Shaping a helical minibinder against a lizard S100 protein

A tryptophan, the only one in the target chain, sits among helical hydrophobic side chains at the heart of this binding site. The target is protein S100-A13-like from Podarcis, and the binder is a three-helix minibinder of 85 residues. Every structure here is a prediction and every judgment of binding is inferred from those predictions, with nothing measured.

Target sequence: MASKDVSEMKMAIDKIVSILLVHTAAEGKKETLTASQFKALVNKQLPNFMKDTGDLDEKMRSLGTDSDGELEFTSYWKLMTEISKKLKEGEVGNIK

Starting binder: SLKKLIKKIRFYIRKILFLAPEVLEELENEDDEKELKKLLKDFVKLLLELKKIMKKIVKETGEGKEQYEQFSKAVDEFKKLVDRN

Co-folded model of the target and the binder:
Amino acid sequence: MASKDVSEMKMAIDKIVSILLVHTAAEGKKETLTASQFKALVNKQLPNFMKDTGDLDEKMRSLGTDSDGELEFTSYWKLMTEISKKLKEGEVGNIK
Amino acid sequence: SLKKLIKKIRFYIRKILFLAPEVLEELENEDDEKELKKLLKDFVKLLLELKKIMKKIVKETGEGKEQYEQFSKAVDEFKKLVDRN
């Protein structure tokens, strides 16, 4: 798949997710992740984030957990997209 | 019934939101093109189902037209990209 097409797909997915998150927030029912769900997603999808941190519970809290100890999906989505962006920038900067 | 449709909307939104990170990760790695195609197909299917339900709610209630049109446009753009590849 061409690099431009990957970028366009990521932007389209982000737009769709953003629309749905706005919708759920307007309905007063934000989607959240339990500590168990967060750890499972991080372990599967962000393996370097796990290596760089010693305490996932503390990292989850630093991202902004609610009164039930759950993380809003928007916070995880932003983390995921931010890490993806850093990896891409690192690839460009490592032209050697 | 309207209550049943609203319940289905929440079901599909949750399914889409929890699948989206997997699709995004697979797009970045591209190590398993077969897995990516499967994820994209599953993701598109969920998006189309939600679009259908939102359209029905707009028809039955007259409400949510702007949200439906915004979502529908975003889904159509994504589907074109998927079909192109």

At the start, the binder's first helix lies across that tryptophan, W77, and nearby target residues F73 and M80. Its second and third helices help cover the target's M9, I13, I16 and L20. Each mutant is made from the best design so far, the incumbent, and compared with it.

1. The interaction between the target and the L81A mutant is predicted to be essentially unaffected. In the binder's third helix, L81 rests against target E8 and M9, and alanine keeps only M9. Elsewhere binder R10 loses its salt bridge to target E31, while binder E28 gains one to target K88. A long side chain seems dispensable here, but the starting design stays.

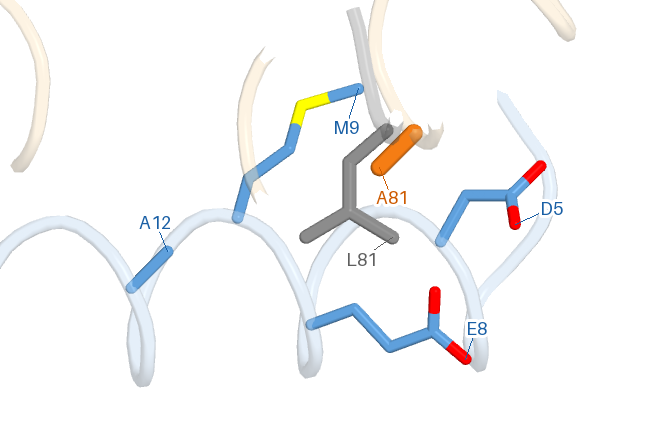
L81A near target D5, E8, M9 and A12, with the old side chain gray, the new one orange and target residues blue. Here and below, any dashes link polar atoms that lie close in one sampled model; the text goes by what most predictions agree on, which may be fewer bonds.

2. Next comes L17I, which is predicted to match the incumbent in binding the target. From the middle of the first helix, binder L17 reaches target V17, L20, L21, E31 and F73. Isoleucine, branched closer to the backbone, gives up V17 and E31 but holds the other three. That remaining hydrophobic contact apparently suffices, and leucine is retained.

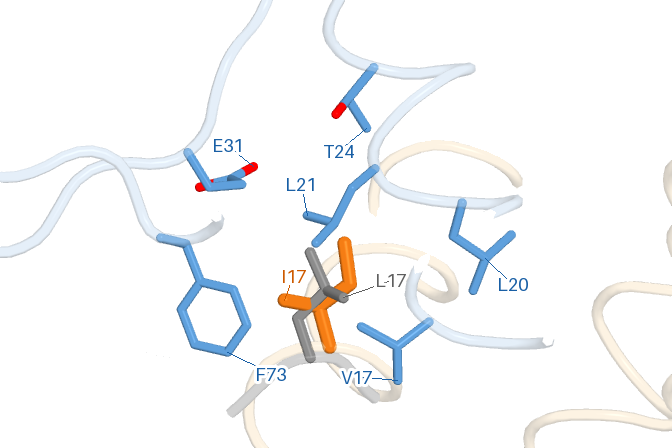
L17I with target V17, L20, L21, T24, E31 and F73.

3. I9R is likely, by prediction, to be beneficial for binding. Binder I9, early in the first helix, only grazes target H23. Arginine is longer and positively charged, and it forms a salt bridge with target E27. The gain plausibly comes from giving an acidic residue at the edge of the site a partner that isoleucine could not be. I9R is carried forward in the new incumbent.

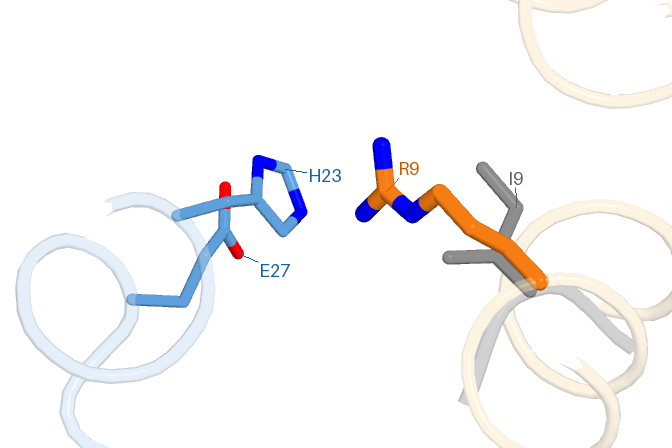
I9R with target H23 and E27.

4. The modelled interaction between the target and the K52Y mutant is about unchanged. Position 52 lies in the binder's second helix, where neither lysine nor tyrosine makes lasting contact with the target. An aromatic ring has little to offer without a surface to meet, and K52 stays.

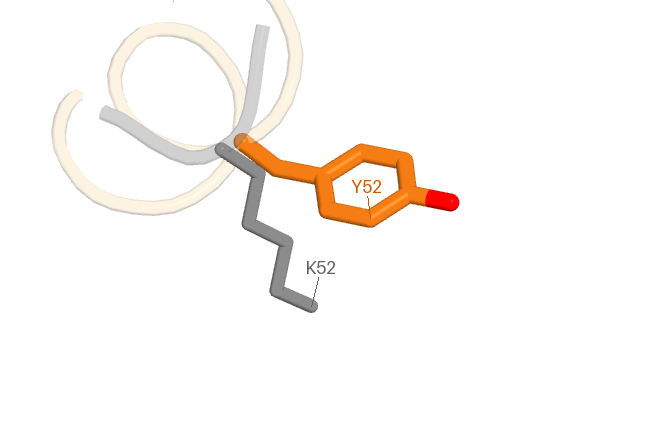
K52Y, with no target residue close enough to draw.

5. The binder carrying E26A is expected to bind about as well as the incumbent. Binder E26 belongs to the first helix, which forms much of the interface, yet neither it nor alanine engages the target steadily. Removing this charge makes no evident difference, and the mutation is set aside.

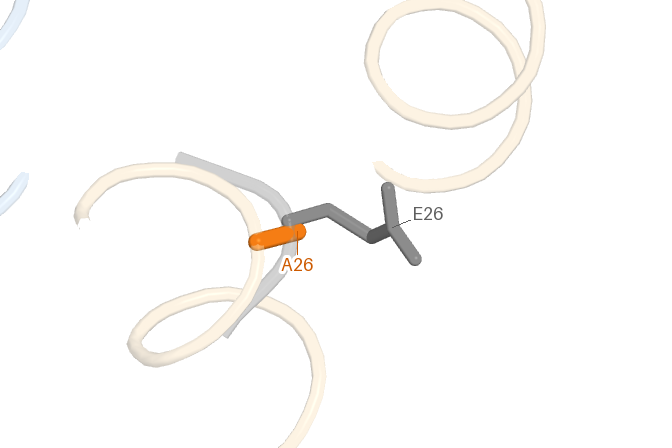
E26A, with no target residue near enough to show.

6. E28S is likely neutral for predicted binding. Near the end of the first helix, binder E28 forms a salt bridge with target K10 and a hydrogen bond with target S84. Serine keeps only a hydrogen bond to K10. The charged pair therefore seems to add little in this design, perhaps because water competes for it. The incumbent keeps E28.

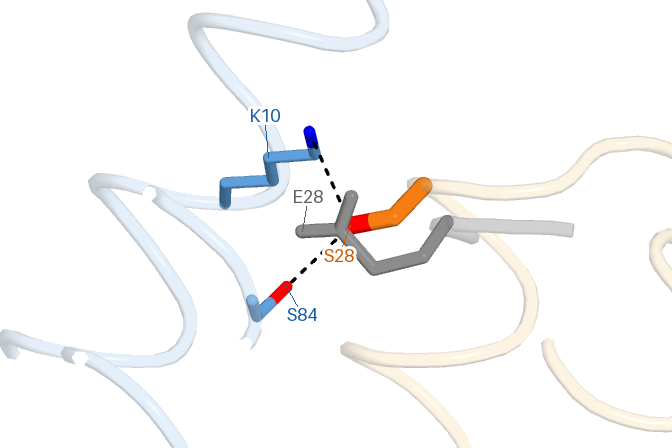
E28S with target K10 and S84.

7. The interaction between the target and the F78Y mutant is computed to hold level. Binder F78, in the third helix, covers a hydrophobic patch of target M9, A12, I13 and I16. Tyrosine loses M9 but keeps the rest, so the ring seems to do much the same job with a hydroxyl attached. Phenylalanine remains.

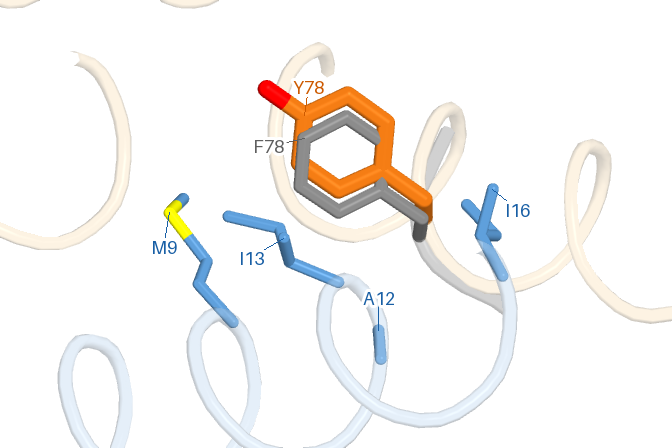
F78Y against target M9, A12, I13 and I16.

8. With F78W, the binder is predicted to perform on a par with the incumbent. Tryptophan meets the same target residues as phenylalanine: M9, A12, I13 and I16. All three aromatic side chains thus fit, which suggests an accommodating patch where extra ring area earns nothing. The mutation is not adopted.

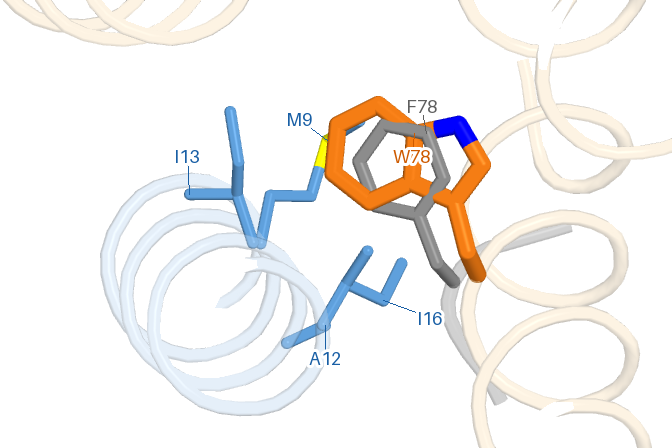
F78W against target M9, A12, I13 and I16.

9. E25L is likely, according to the models, to be strongly beneficial for binding. Binder E25, in the first helix, touches only target Q45. Leucine keeps that contact and extends to target L46, I83 and S84. Nearby, binder L24 gains target S84, binder E28 gains target L87, and a backbone hydrogen bond links binder F18 with target Q45. The probable explanation is that a charged group was facing a largely hydrophobic hollow, which leucine can fill without the cost of stripping water from a carboxylate. The incumbent now carries I9R+E25L.

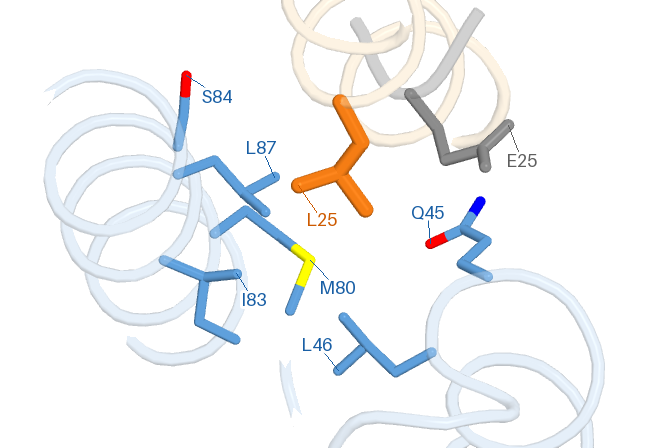
E25L with target Q45, L46, M80, I83, S84 and L87.

10. The predicted interaction between the target and the L25P mutant suffers greatly. Proline abandons all of leucine's target partners, Q45, L46, I83 and S84, and touches only M80. It also lacks the amide hydrogen needed for helical hydrogen bonding. An emptied hollow and a disturbed first helix could both contribute, and L25 stays.

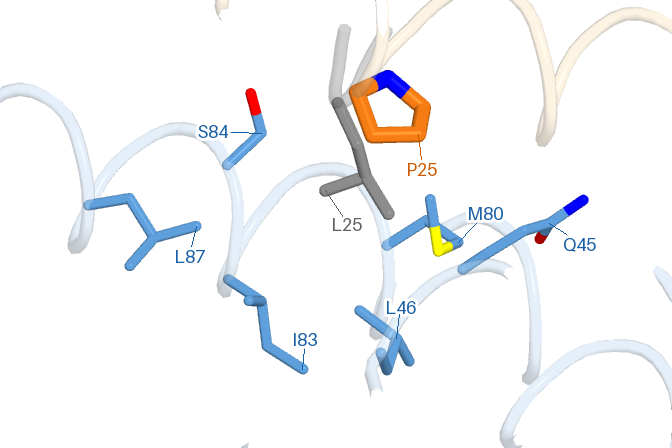
L25P with target Q45, L46, M80, I83, S84 and L87.

11. The binder carrying A20Y is predicted to fall far short of the incumbent. Binder A20, in the first helix, sits directly against target W77. Tyrosine adds contacts with target I13 and V17 and hydrogen bonds to D14 and W77. However, binder L17 loses target V17 and L20, and binder V23 loses target I13. The large ring seems to win its contacts by displacing its neighbors, so alanine is kept.

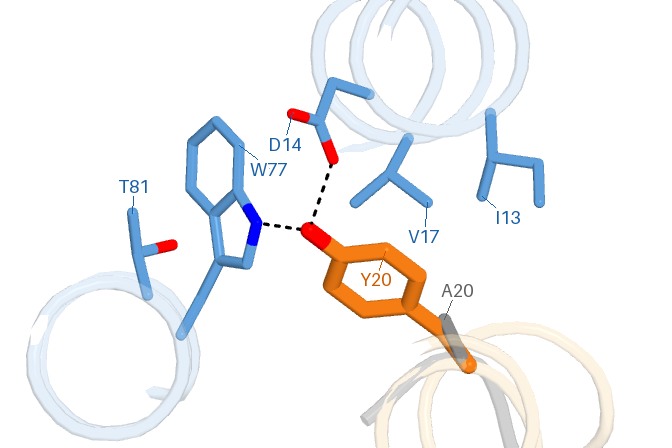
A20Y with target I13, D14, V17, W77 and T81.

12. Q67R is expected to be neutral for binding. In the incumbent, Q67 of the third helix just brushes target I19. Arginine lies along target I19 and H23 and hydrogen bonds to the histidine. Unlike the arginine at binder position 9, it forms no salt bridge, which may be why the added contacts bring no clear gain. Q67 remains.

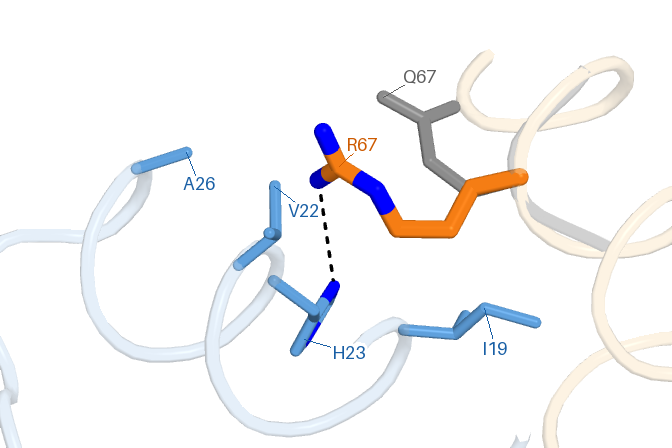
Q67R near target I19, V22, H23 and A26.

13. The modelled interaction between the target and the A20V mutant weakens sharply. Valine keeps alanine's contact with target W77 and adds I13 and V17, but binder P21 loses W77 and binder V23 again loses I13. Even a modest, purely hydrophobic enlargement is costly, which points to a shortage of room that would also explain the tyrosine result. A20 is retained.

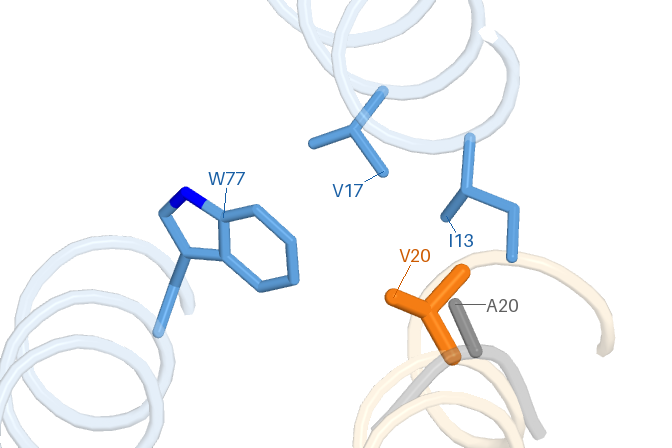
A20V with target I13, V17 and W77.

14. With A74V, the binder is computed to keep pace with the incumbent. Binder A74, in the third helix, touches target K15. Valine also reaches target A12 and I16, while binder F78 lets go of I16. The substitution that is so costly at position 20 is tolerated here, where there appears to be more space. It brings no advantage and is not kept.

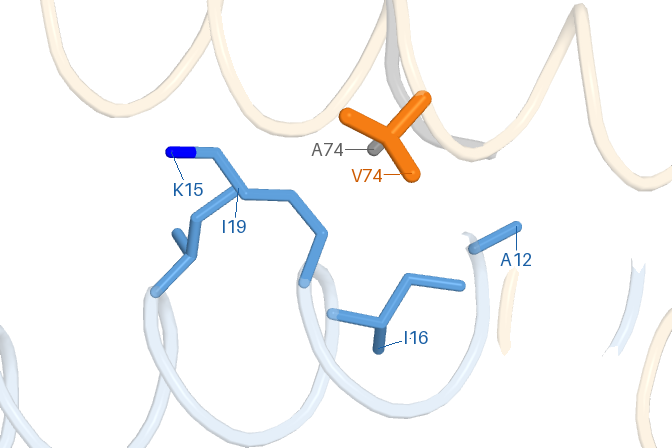
A74V with target A12, K15, I16 and I19.

15. L24M is likely detrimental to predicted binding. Binder L24, a turn beyond A20, nestles among target K10, W77, M80, T81 and S84. Methionine keeps K10 and W77 and gains I13, but loses M80 and T81, and its link to S84 is now a backbone hydrogen bond. Branched leucine presumably fills this space better than a slender, flexible chain, and it stays.

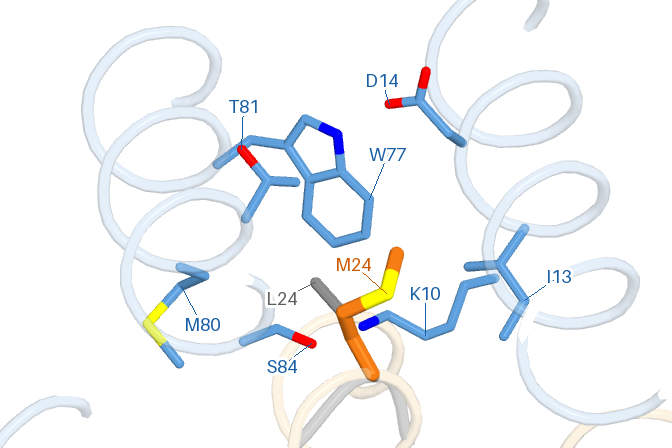
L24M with target K10, I13, D14, W77, M80, T81 and S84.

16. The interaction between the target and the A20M mutant is predicted to suffer badly. Where alanine meets only target W77, methionine also reaches I13, I16 and V17. Meanwhile binder P21 loses target F73, and binder F43 loses target I13. Aromatic, branched and flexible replacements have all fared poorly, so size is the likeliest common cause. The incumbent keeps alanine.

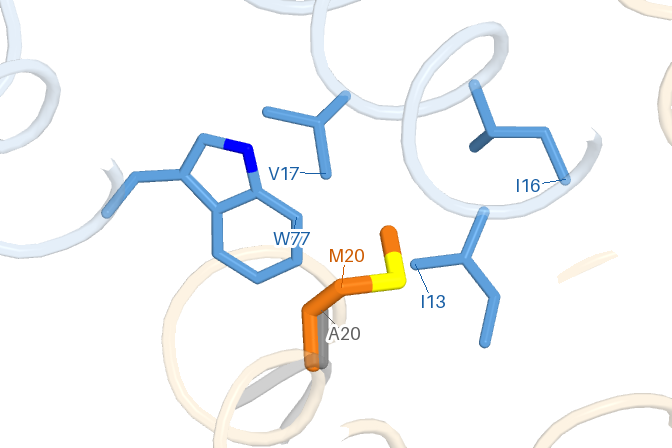
A20M with target I13, I16, V17 and W77.

17. The binder carrying L25I is expected to equal the incumbent in binding. Isoleucine keeps leucine's contacts with target L46, I83 and S84, and trades Q45 for M80 and L87. Set beside glutamate and proline, this suggests that the hollow needs hydrophobic bulk on a regular helix but accepts either branching pattern. L25 remains.

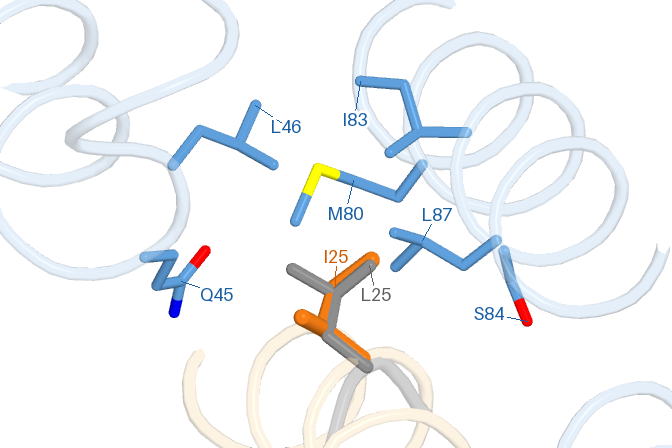
L25I with target Q45, L46, M80, I83, S84 and L87.

18. E22F is likely, on the computed evidence, to be detrimental to binding. Binder E22, in the first helix, only skims target K44 and Q45 in the incumbent. Phenylalanine pushes in among target L41, V42, Q45, L46 and M80. Binder F18 then loses target L41 and the backbone hydrogen bond with Q45, and binder A20 loses target W77. The ring may shift the helix out of its seat, and the mutation is dropped.

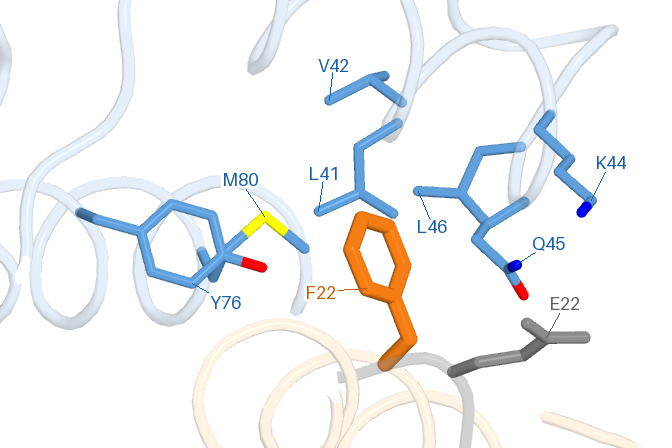
E22F with target L41, V42, K44, Q45, L46, Y76 and M80.

The best design overall is I9R+E25L. It is predicted to bind far better than the starting design, and its interface is modelled with confidence.

Final binder: SLKKLIKKRRFYIRKILFLAPEVLLELENEDDEKELKKLLKDFVKLLLELKKIMKKIVKETGEGKEQYEQFSKAVDEFKKLVDRN

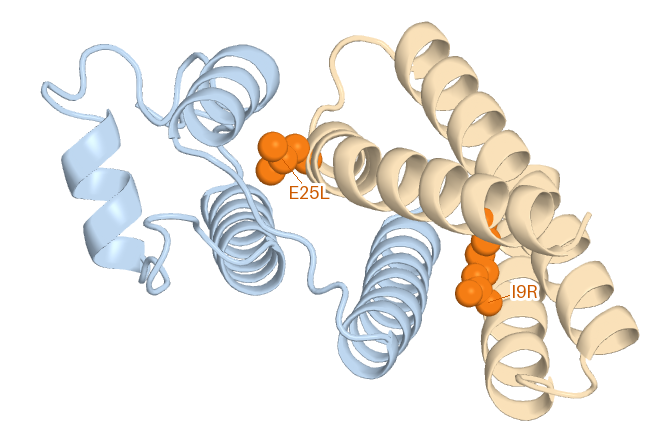
The whole final complex, with the target pale blue, the binder pale orange and the side chains that differ from the start as orange spheres.

The predictions favor an interface carried by the binder's first helix, with side chains sized to their spaces. Position 20 should stay alanine against target W77, beside P21, which meets target F73, Y76, W77 and M80. Position 24 prefers leucine to methionine. Position 25 wants leucine or isoleucine against target L46, I83 and S84, and either also serves at position 17, facing target L20, L21 and F73. On the third helix, phenylalanine, tyrosine or tryptophan at position 78 can cover target A12, I13 and I16. At the edge, arginine at position 9 is favored, paired with target E27.

The same predictions argue against enlarging position 20, placing glutamate or proline at 25, and putting phenylalanine at 22. The changes tried at binder positions 26, 28, 52, 67, 74 and 81 matter little. Extra contacts alone are a poor guide: this target appears to reward them when they fill an open hollow or pair a charge, and to penalize them when they crowd the first helix away from its partners around W77.